# Nanobody variants against a response regulator domain

The surface this nanobody covers is mostly helical: a hydrophobic strip edged by charged side chains, with a loop alongside. It belongs to a response regulatory domain-containing protein from Pseudomonadota.

Target sequence: MPSTTILVEDSSRIREVLVPSMEELGDMRVIAVAESASEAIVTLARHDAVWQVAVVDLFLREGSGLDVLRAVQHRQAWQRVVVLTNYATAEIRQRCLALGADAVFDKSTELDAFFALCQSYGSA

Starting nanobody: QLQLVESGGGLVQAGGSMRLSCAASRNTGLNLIGWHRQAPGKQRELVAKILPRRTTYADSVKGRFTISRDNTKNTVYLQMNSLKVEDTAVYYCAAFLISTGQDYWGQGTQVTVSS

Predicted structure:
């Protein structure tokens, strides 16, 4: 079954490419989108009983994806938080993992790995 | 530094067919590639766009135009059938790349449909 997914991504151009690709390559069903950290926190709380994967960009028009990670650091064991962002340096990866992210991927170099991981969540 | 080069345009009689090509100078990864057109005195409009498993067409060309890609050649095609005089325009290839977060445009190729 496709993983019910919330996408935190502020670029409409990126979402136009990313959402269909997540659905077709990642076995995901995107149920909501948030464009800012504050919107993401509200959206994740609203769908807390339902969302299985949160895909979070760190660079948002308002707030930081790190704030989103903090807000969902304590979550259900079946909920996954995956960071998909540009410029995923070693320092950024360590910060995301320390805040409870399950994985961190760079949009420019690691999209195939991102889709593969997400697909593996759906087959369970 | 991505370059998009359109080719295949020219003069064609109404009812005829034509195939446009858009060659990318390098592998672009995950992207949205499409064709836009601009007729004299009109605003540029989307004609067709392609994702890995999804295509979208403007209503005015649906059923007549087909977008496809050959990833081994970094090339996207627009097959145009049953051409009409109102299809006359400069056709532009455009790509949006997730890897750069940027839009890239070709220089355009003229398509002229004579009655």

All structures and binding outcomes here are computed predictions, not measurements. Numbering runs sequentially along each chain and follows no antibody scheme.

At the start, the binder's L30 and L32 (CDR1), L51 (CDR2), and F96 and I98 (CDR3) surround target V17. Around them, binder K49 pairs with target E16, binder R54 with target E23 and E24, and binder D103 with target R13. Each step makes several swaps in the parent, the best design up to that point.

## Step 1: K49->R/R54->L/S99->N

K49 forms a salt bridge with target E16, R54 lies on target P20 and pairs with E23 and E24, and S99 touches target S108. The variant ranks far worse, so the parent stays. No reliable complex emerges, but leucine cannot replace the charge pairs of R54, which is one plausible cost.

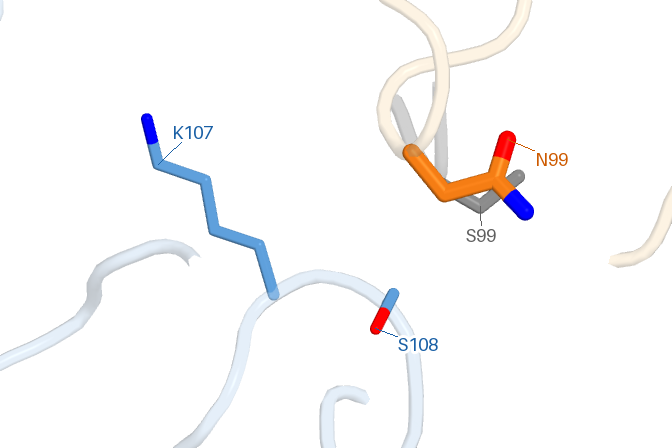
S99->N beside target K107 and S108, with the old side chain gray, the new one orange and target residues blue. Throughout, dashed lines are the polar contacts of just the one model drawn; the description keeps to bonds found in a majority of the models.

## Step 2: L30->I/L32->Y/R54->E/F96->I

L30 contacts target V17, S21, L111 and F115, while L32 meets target E16 and V17. R54 pairs with target E23 and E24, and F96 covers target R13, I14 and V17. Predicted binding is far weaker. The binder cannot be placed with confidence; E54 would probably face like charges while the other swaps reshape the hydrophobic center.

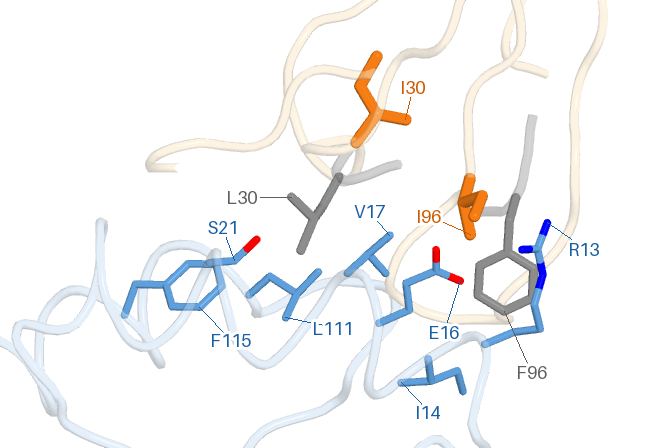
F96->I and L30->I with target R13, I14, V17, S21, L111 and F115.

## Step 3: T28->I/N31->Y/S99->A/G101->D

T28 and G101 have no lasting contact, N31 grazes target V17, and S99 rests on target S108. This variant is predicted to bind better and becomes the parent.

Y31 lies against target L25, L111 and F115 and hydrogen-bonds to D112, while binder L30 gives up target L111 and F115. I28 brushes target S108. A99 keeps that same neighbor and adds a backbone hydrogen bond to target N86, and D101 hydrogen-bonds to target S11 and touches I14. An aromatic ring on a hydrophobic patch is an attractive explanation, though the four swaps cannot be separated here.

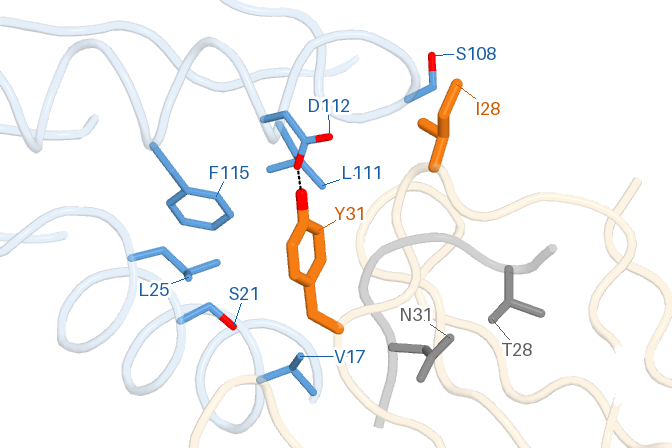
N31->Y and T28->I with target V17, L25, S108, L111, D112 and F115.

## Step 4: R54->T/I98->E/A99->H

R54 engages target P20, E23 and E24. I98 sits among target I14, V17, L18, K107 and L111, and A99 meets target N86 and S108. The swaps are predicted to be severely damaging and are dropped. The model settles on no dependable arrangement, but a carboxylate in the largely nonpolar site of I98 is likely to be expensive.

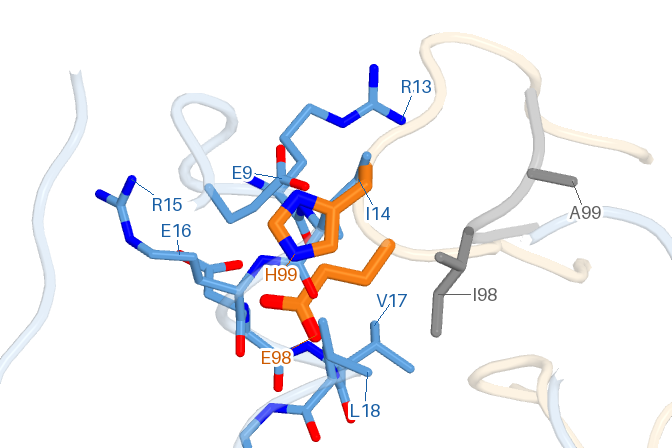
I98->E and A99->H laid onto the parent's pose, near target I14, V17 and L18.

## Step 5: P52->V/A99->S/D101->G

P52 in CDR2 touches only target L25. A99 contacts target N86 and S108, and D101 target S11 and I14; both return to their starting identities. The variant ranks better and is the new parent.

V52 spreads across target P20, S21, E24 and L25. S99 keeps the backbone bond to target N86 and touches K107 as well as S108, while G101 only skims target I14. Broader coverage of the helix may outweigh the losses nearby, where R53 no longer lies against target E24 and R54 leaves target P20 and E23.

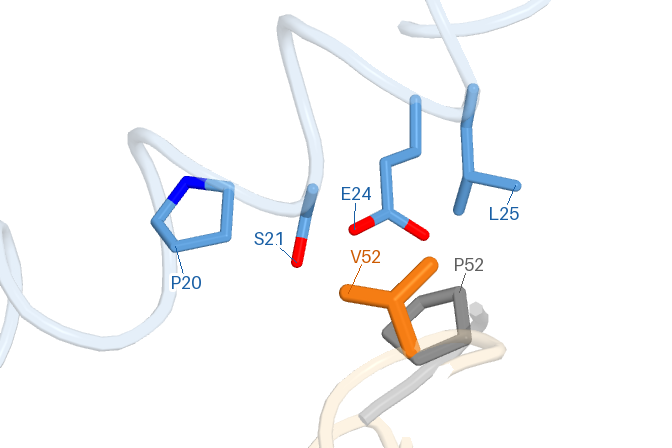
P52->V with target P20, S21, E24 and L25.

## Step 6: Y31->D/L32->E/V52->L

Y31 covers target L25, L111 and F115, L32 touches target V17, and V52 spans target P20, S21, E24 and L25. The combination is predicted to weaken binding greatly. D31 makes no stable contact, and L52 misses target P20. E32 stays on target V17 and gains a salt bridge to R13, apparently too little to repay the lost hydrophobic contact.

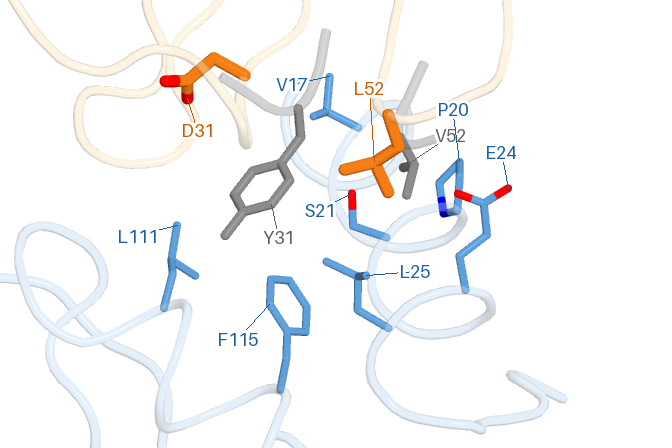
V52->L and Y31->D with target V17, P20, L25, L111 and F115.

## Step 7: Y31->D/V52->L/T56->D

The same swaps replace Y31, on the target's L25/L111/F115 patch, and V52, on the helix around target S21. They come with one at T56, which has no regular partner. The variant ranks worse. D31 and D56 hold no contact and L52 again misses target P20, although salt bridges to target E16 and E23 return. The drop is milder than in step 6, which suggests that glutamate at binder position 32 carries its own cost.

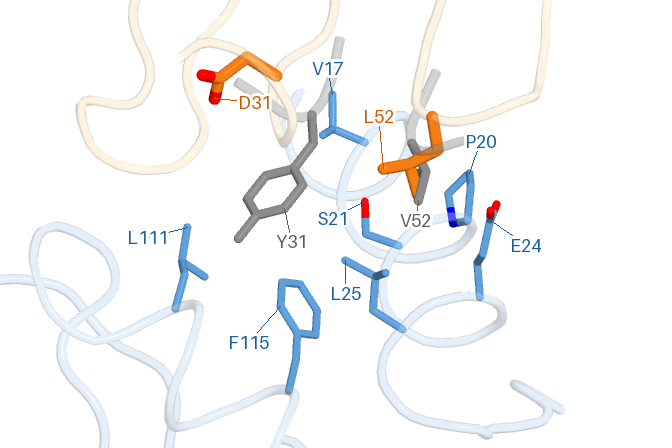
V52->L and Y31->D beside target P20, S21, E24, L25, L111 and F115.

## Step 8: V52->I/R53->K/I98->V/S99->R

V52 sits by target P20 and S21, and R53 makes a backbone hydrogen bond with target E24. I98 contacts target V17, L18 and L111, and S99 target N86, K107 and S108. Predicted binding is much weaker.

I52 loses target P20, K53 scarcely reaches target E24, V98 loses target L18, and R99 keeps only target S108. Binder Y31 also slips off target L25 and L111. Even conservative swaps seem able, in combination, to loosen the fit widely.

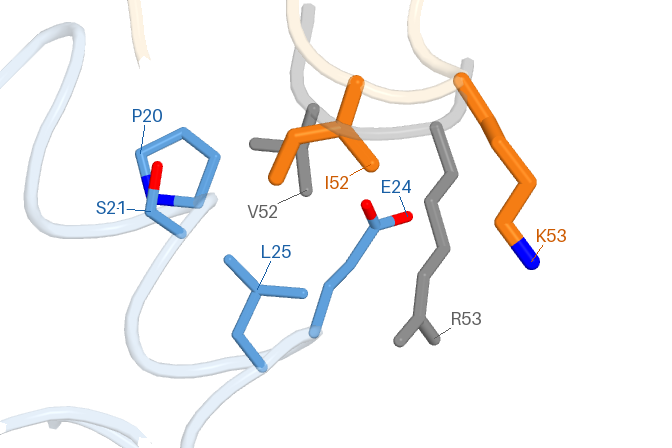
V52->I and R53->K with target P20, S21, E24 and L25.

## Step 9: R53->E/R54->K/F96->L/D103->R

R53 and R54 both hold target E24, F96 lies over target R13, I14 and V17, and D103 pairs with target R13. The variant is predicted to bind far worse. Its placement is uncertain, but the charge reversals would put an acid near target E24 and a base near target R13, so repulsion is a reasonable guess.

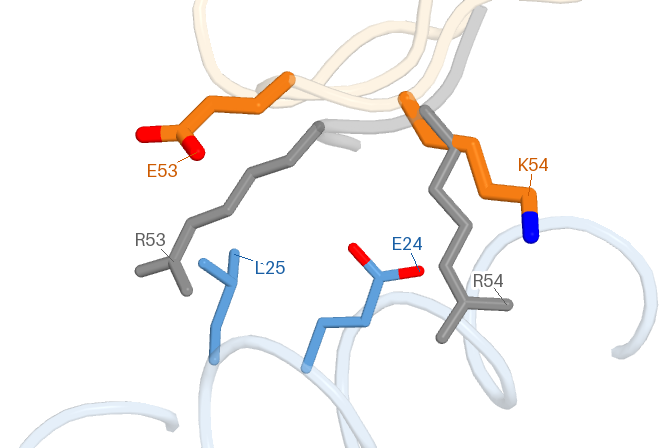
R54->K and R53->E laid onto the parent's pose, beside target E24 and L25.

## Step 10: Y31->N/V52->P/I98->V/G101->D

Y31 and V52, which share target L25, revert to their starting residues. I98 touches target V17, L18 and L111, and G101 grazes target I14. The variant ranks far worse.

N31 and P52 make only glancing contact, with target V17 and S21 respectively. V98 meets target V17 and K107 but leaves L18 and L111. D101 recovers its hydrogen bond to target S11, which seemingly cannot offset the thinner packing.

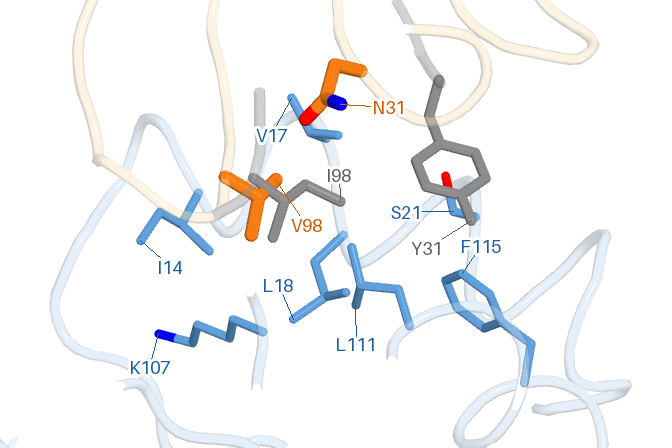
I98->V and Y31->N with target V17, L18, K107, L111 and F115.

## Step 11: L32->A/S99->H/G101->I

L32 rests on target V17, S99 meets target N86, K107 and S108, and G101 lies at the edge of target I14. The set is predicted to be strongly damaging.

A32 and H99 keep the same partners and I101 settles on target R13 and I14, so the local contacts do not explain the result. The cost may be indirect: binder F96 loses target I14, and binder I98 trades target L111 for I14.

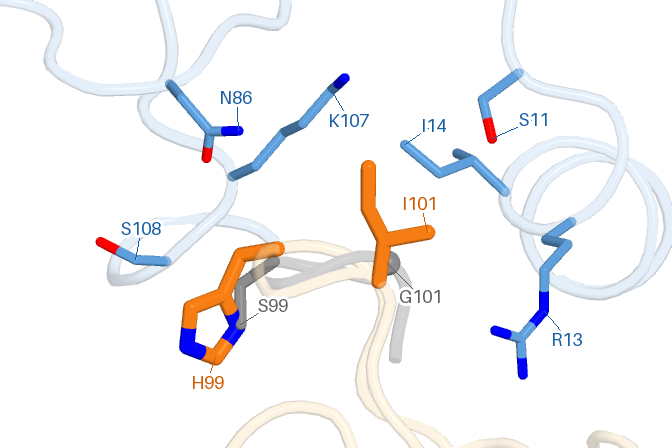
S99->H and G101->I with target R13, I14, N86, K107 and S108.

## Step 12: Y31->L/I98->F/D103->G

Y31 covers target L25, L111 and F115, I98 meets target V17, L18 and L111, and D103 pairs with target R13. Predicted binding is far weaker.

The binder shifts. F98 retains the isoleucine's partners, but L31 and G103 hold nothing, L32 leaves target V17, and L51 moves from target V17 and P20 to L25. In this combination, hydrophobicity alone does not appear to keep position 31 engaged.

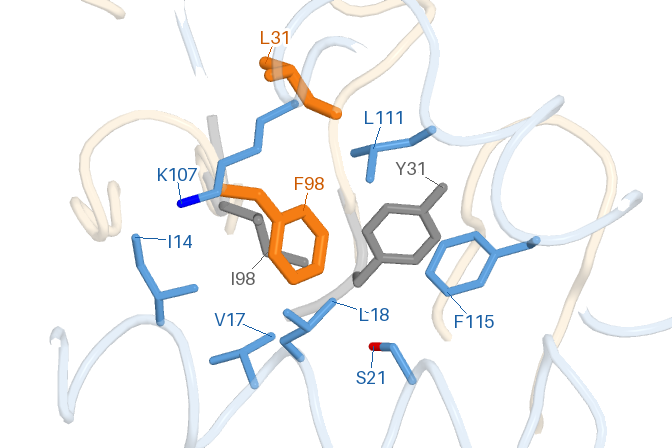
I98->F and Y31->L with target V17, L18, L111 and F115.

## Step 13: V52->L/L97->V/I98->V/S99->A

V52 spans target P20, S21, E24 and L25, and L97 has no persistent contact. I98 reaches target V17, L18 and L111, and S99 target N86, K107 and S108. The variant ranks much worse.

The binder sits differently, with L52 off target P20, V98 off target L18, and A99 left with target S108. Y31 loses its whole patch as binder L30 moves onto target V17, S21 and F115. The tyrosine's seat probably depends on the other loops.

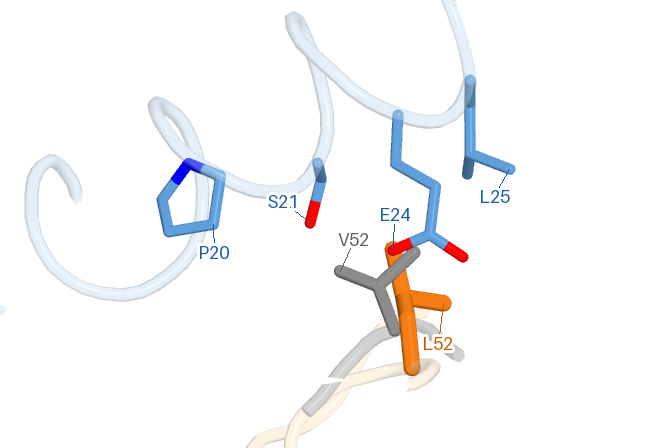
V52->L with target P20, S21, E24 and L25.

## Step 14: L51->F/S99->R/D103->Y

L51 lies on target V17 and P20, S99 against target N86, K107 and S108, and D103 opposite target R13. These swaps are predicted to weaken binding sharply. There is no trustworthy pose to inspect, but all three add bulk and one removes a salt bridge, so crowding and lost charge pairing may both contribute.

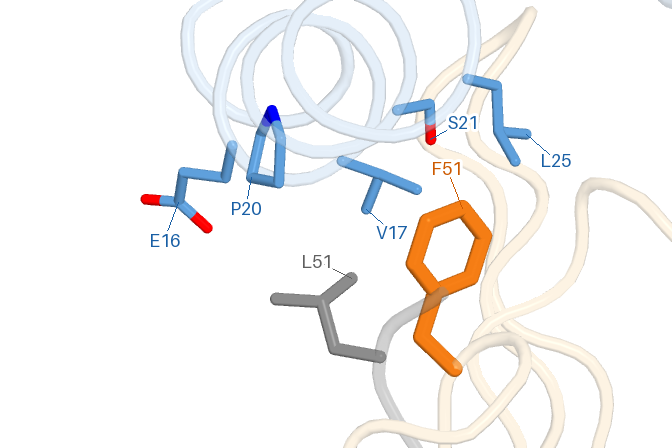
L51->F laid onto the parent's pose, near target E16, V17, P20, S21 and L25.

## Step 15: Y31->I/L51->N/R53->P

Y31 occupies the target's L25/L111/F115 patch, L51 covers target V17 and P20, and R53 has its backbone hydrogen bond with target E24. The variant is predicted to bind far worse.

I31 turns to target V17 and L18, N51 only brushes the helix, and P53 touches target E24 without the hydrogen bond. Binder V52 gains a backbone bond to target S21 but loses its packing against P20, S21 and E24. A looser CDR2 and the vacated patch are likely causes.

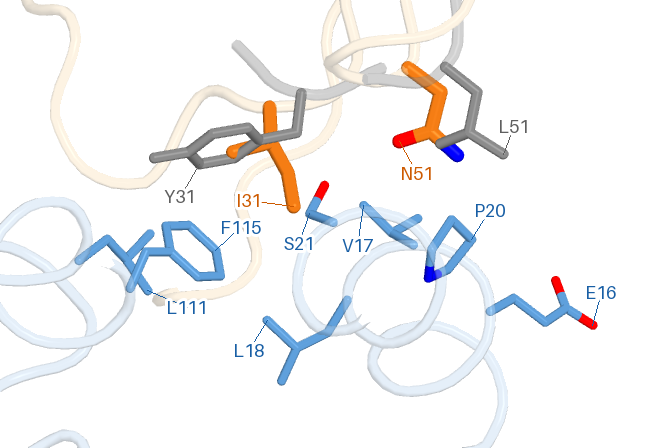
Y31->I and L51->N with target V17, L18, P20, S21, L111 and F115.

## Step 16: Y31->D/L32->P/S99->A/D103->W

In CDR1, Y31 contacts target L25, L111 and F115, and L32 target V17. In CDR3, S99 meets target N86, K107 and S108, and D103 target R13. The swaps are predicted to be highly damaging. No well-defined complex results; the tyrosine ring and the acidic partner of target R13 are both gone, and proline may also distort CDR1.

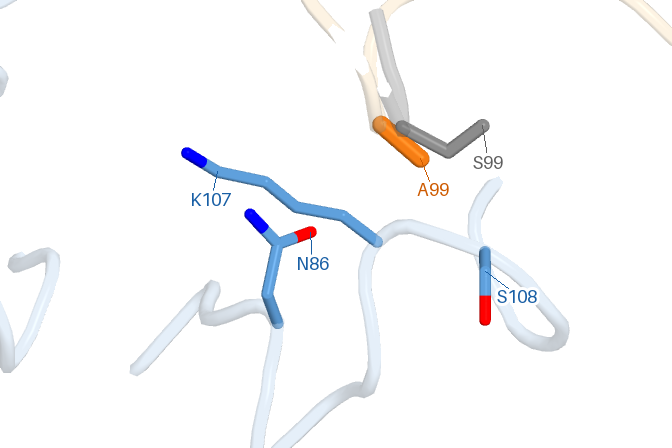
S99->A with target N86, K107 and S108.

## Step 17: Y31->D/I33->V/V52->L

Y31 lies on target L25, L111 and F115, and V52 on target P20, S21, E24 and L25, while I33 has no consistent contact. The variant ranks worse, and the parent stands. As in step 7, D31 disengages, L52 misses target P20, and S99 loses target N86 and K107, while salt bridges to target E16 and E23 return. V33 stays off the target, so the two shared swaps are the likelier cause.

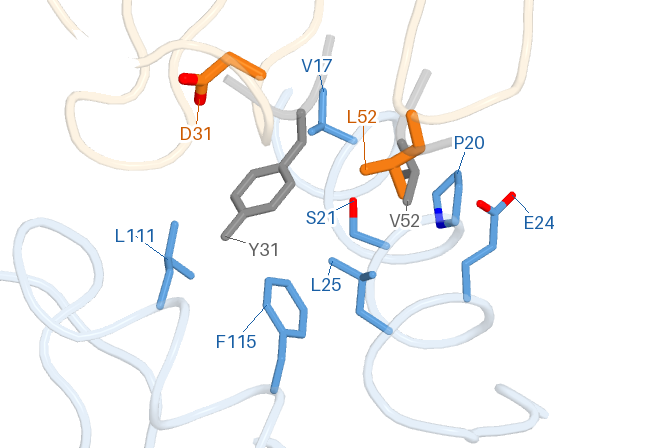
V52->L and Y31->D among target P20, S21, L25, L111 and F115.

## The best design

The step 5 design ranks best overall and far better than the start, and its modeled interface is confident. Its net changes are T28->I/N31->Y/P52->V.

Final nanobody: QLQLVESGGGLVQAGGSMRLSCAASRNIGLYLIGWHRQAPGKQRELVAKILVRRTTYADSVKGRFTISRDNTKNTVYLQMNSLKVEDTAVYYCAAFLISTGQDYWGQGTQVTVSS

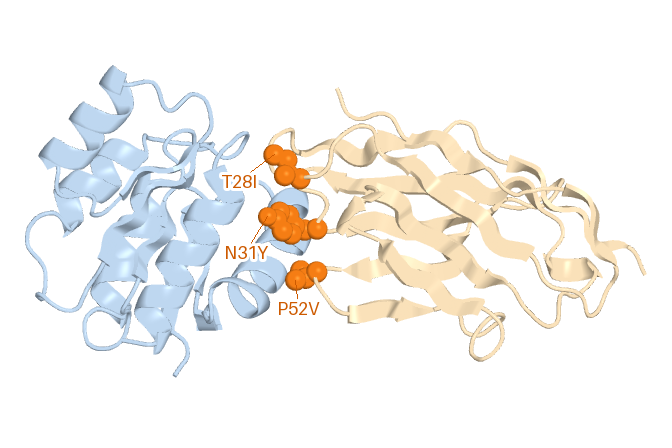
The whole final complex, with the target pale blue, the binder pale orange, and the changed side chains I28, Y31 and V52 as orange spheres.

## What this target wants from a binder

The predictions favor close hydrophobic coverage of the target's helices. That means tyrosine at binder position 31, against target L25, L111 and F115, and a compact valine at 52, across target P20, S21, E24 and L25. Binder L32, L51, F96 and I98 enclose target V17, with I98 also reaching target L18, which valine there fails to do.

At the rim, they favor binder R53 and R54 by target E24, an acid at binder 103 opposite target R13, and a small residue at binder 99 whose backbone can bond to target N86.

They disfavor acids in the hydrophobic positions, reversed charges at the rim, and bulky residues at 99. Added salt bridges do not rescue the variants that lose central packing. Because every step combines swaps, these preferences are inferences from the whole series, firmer as a pattern than for any single residue.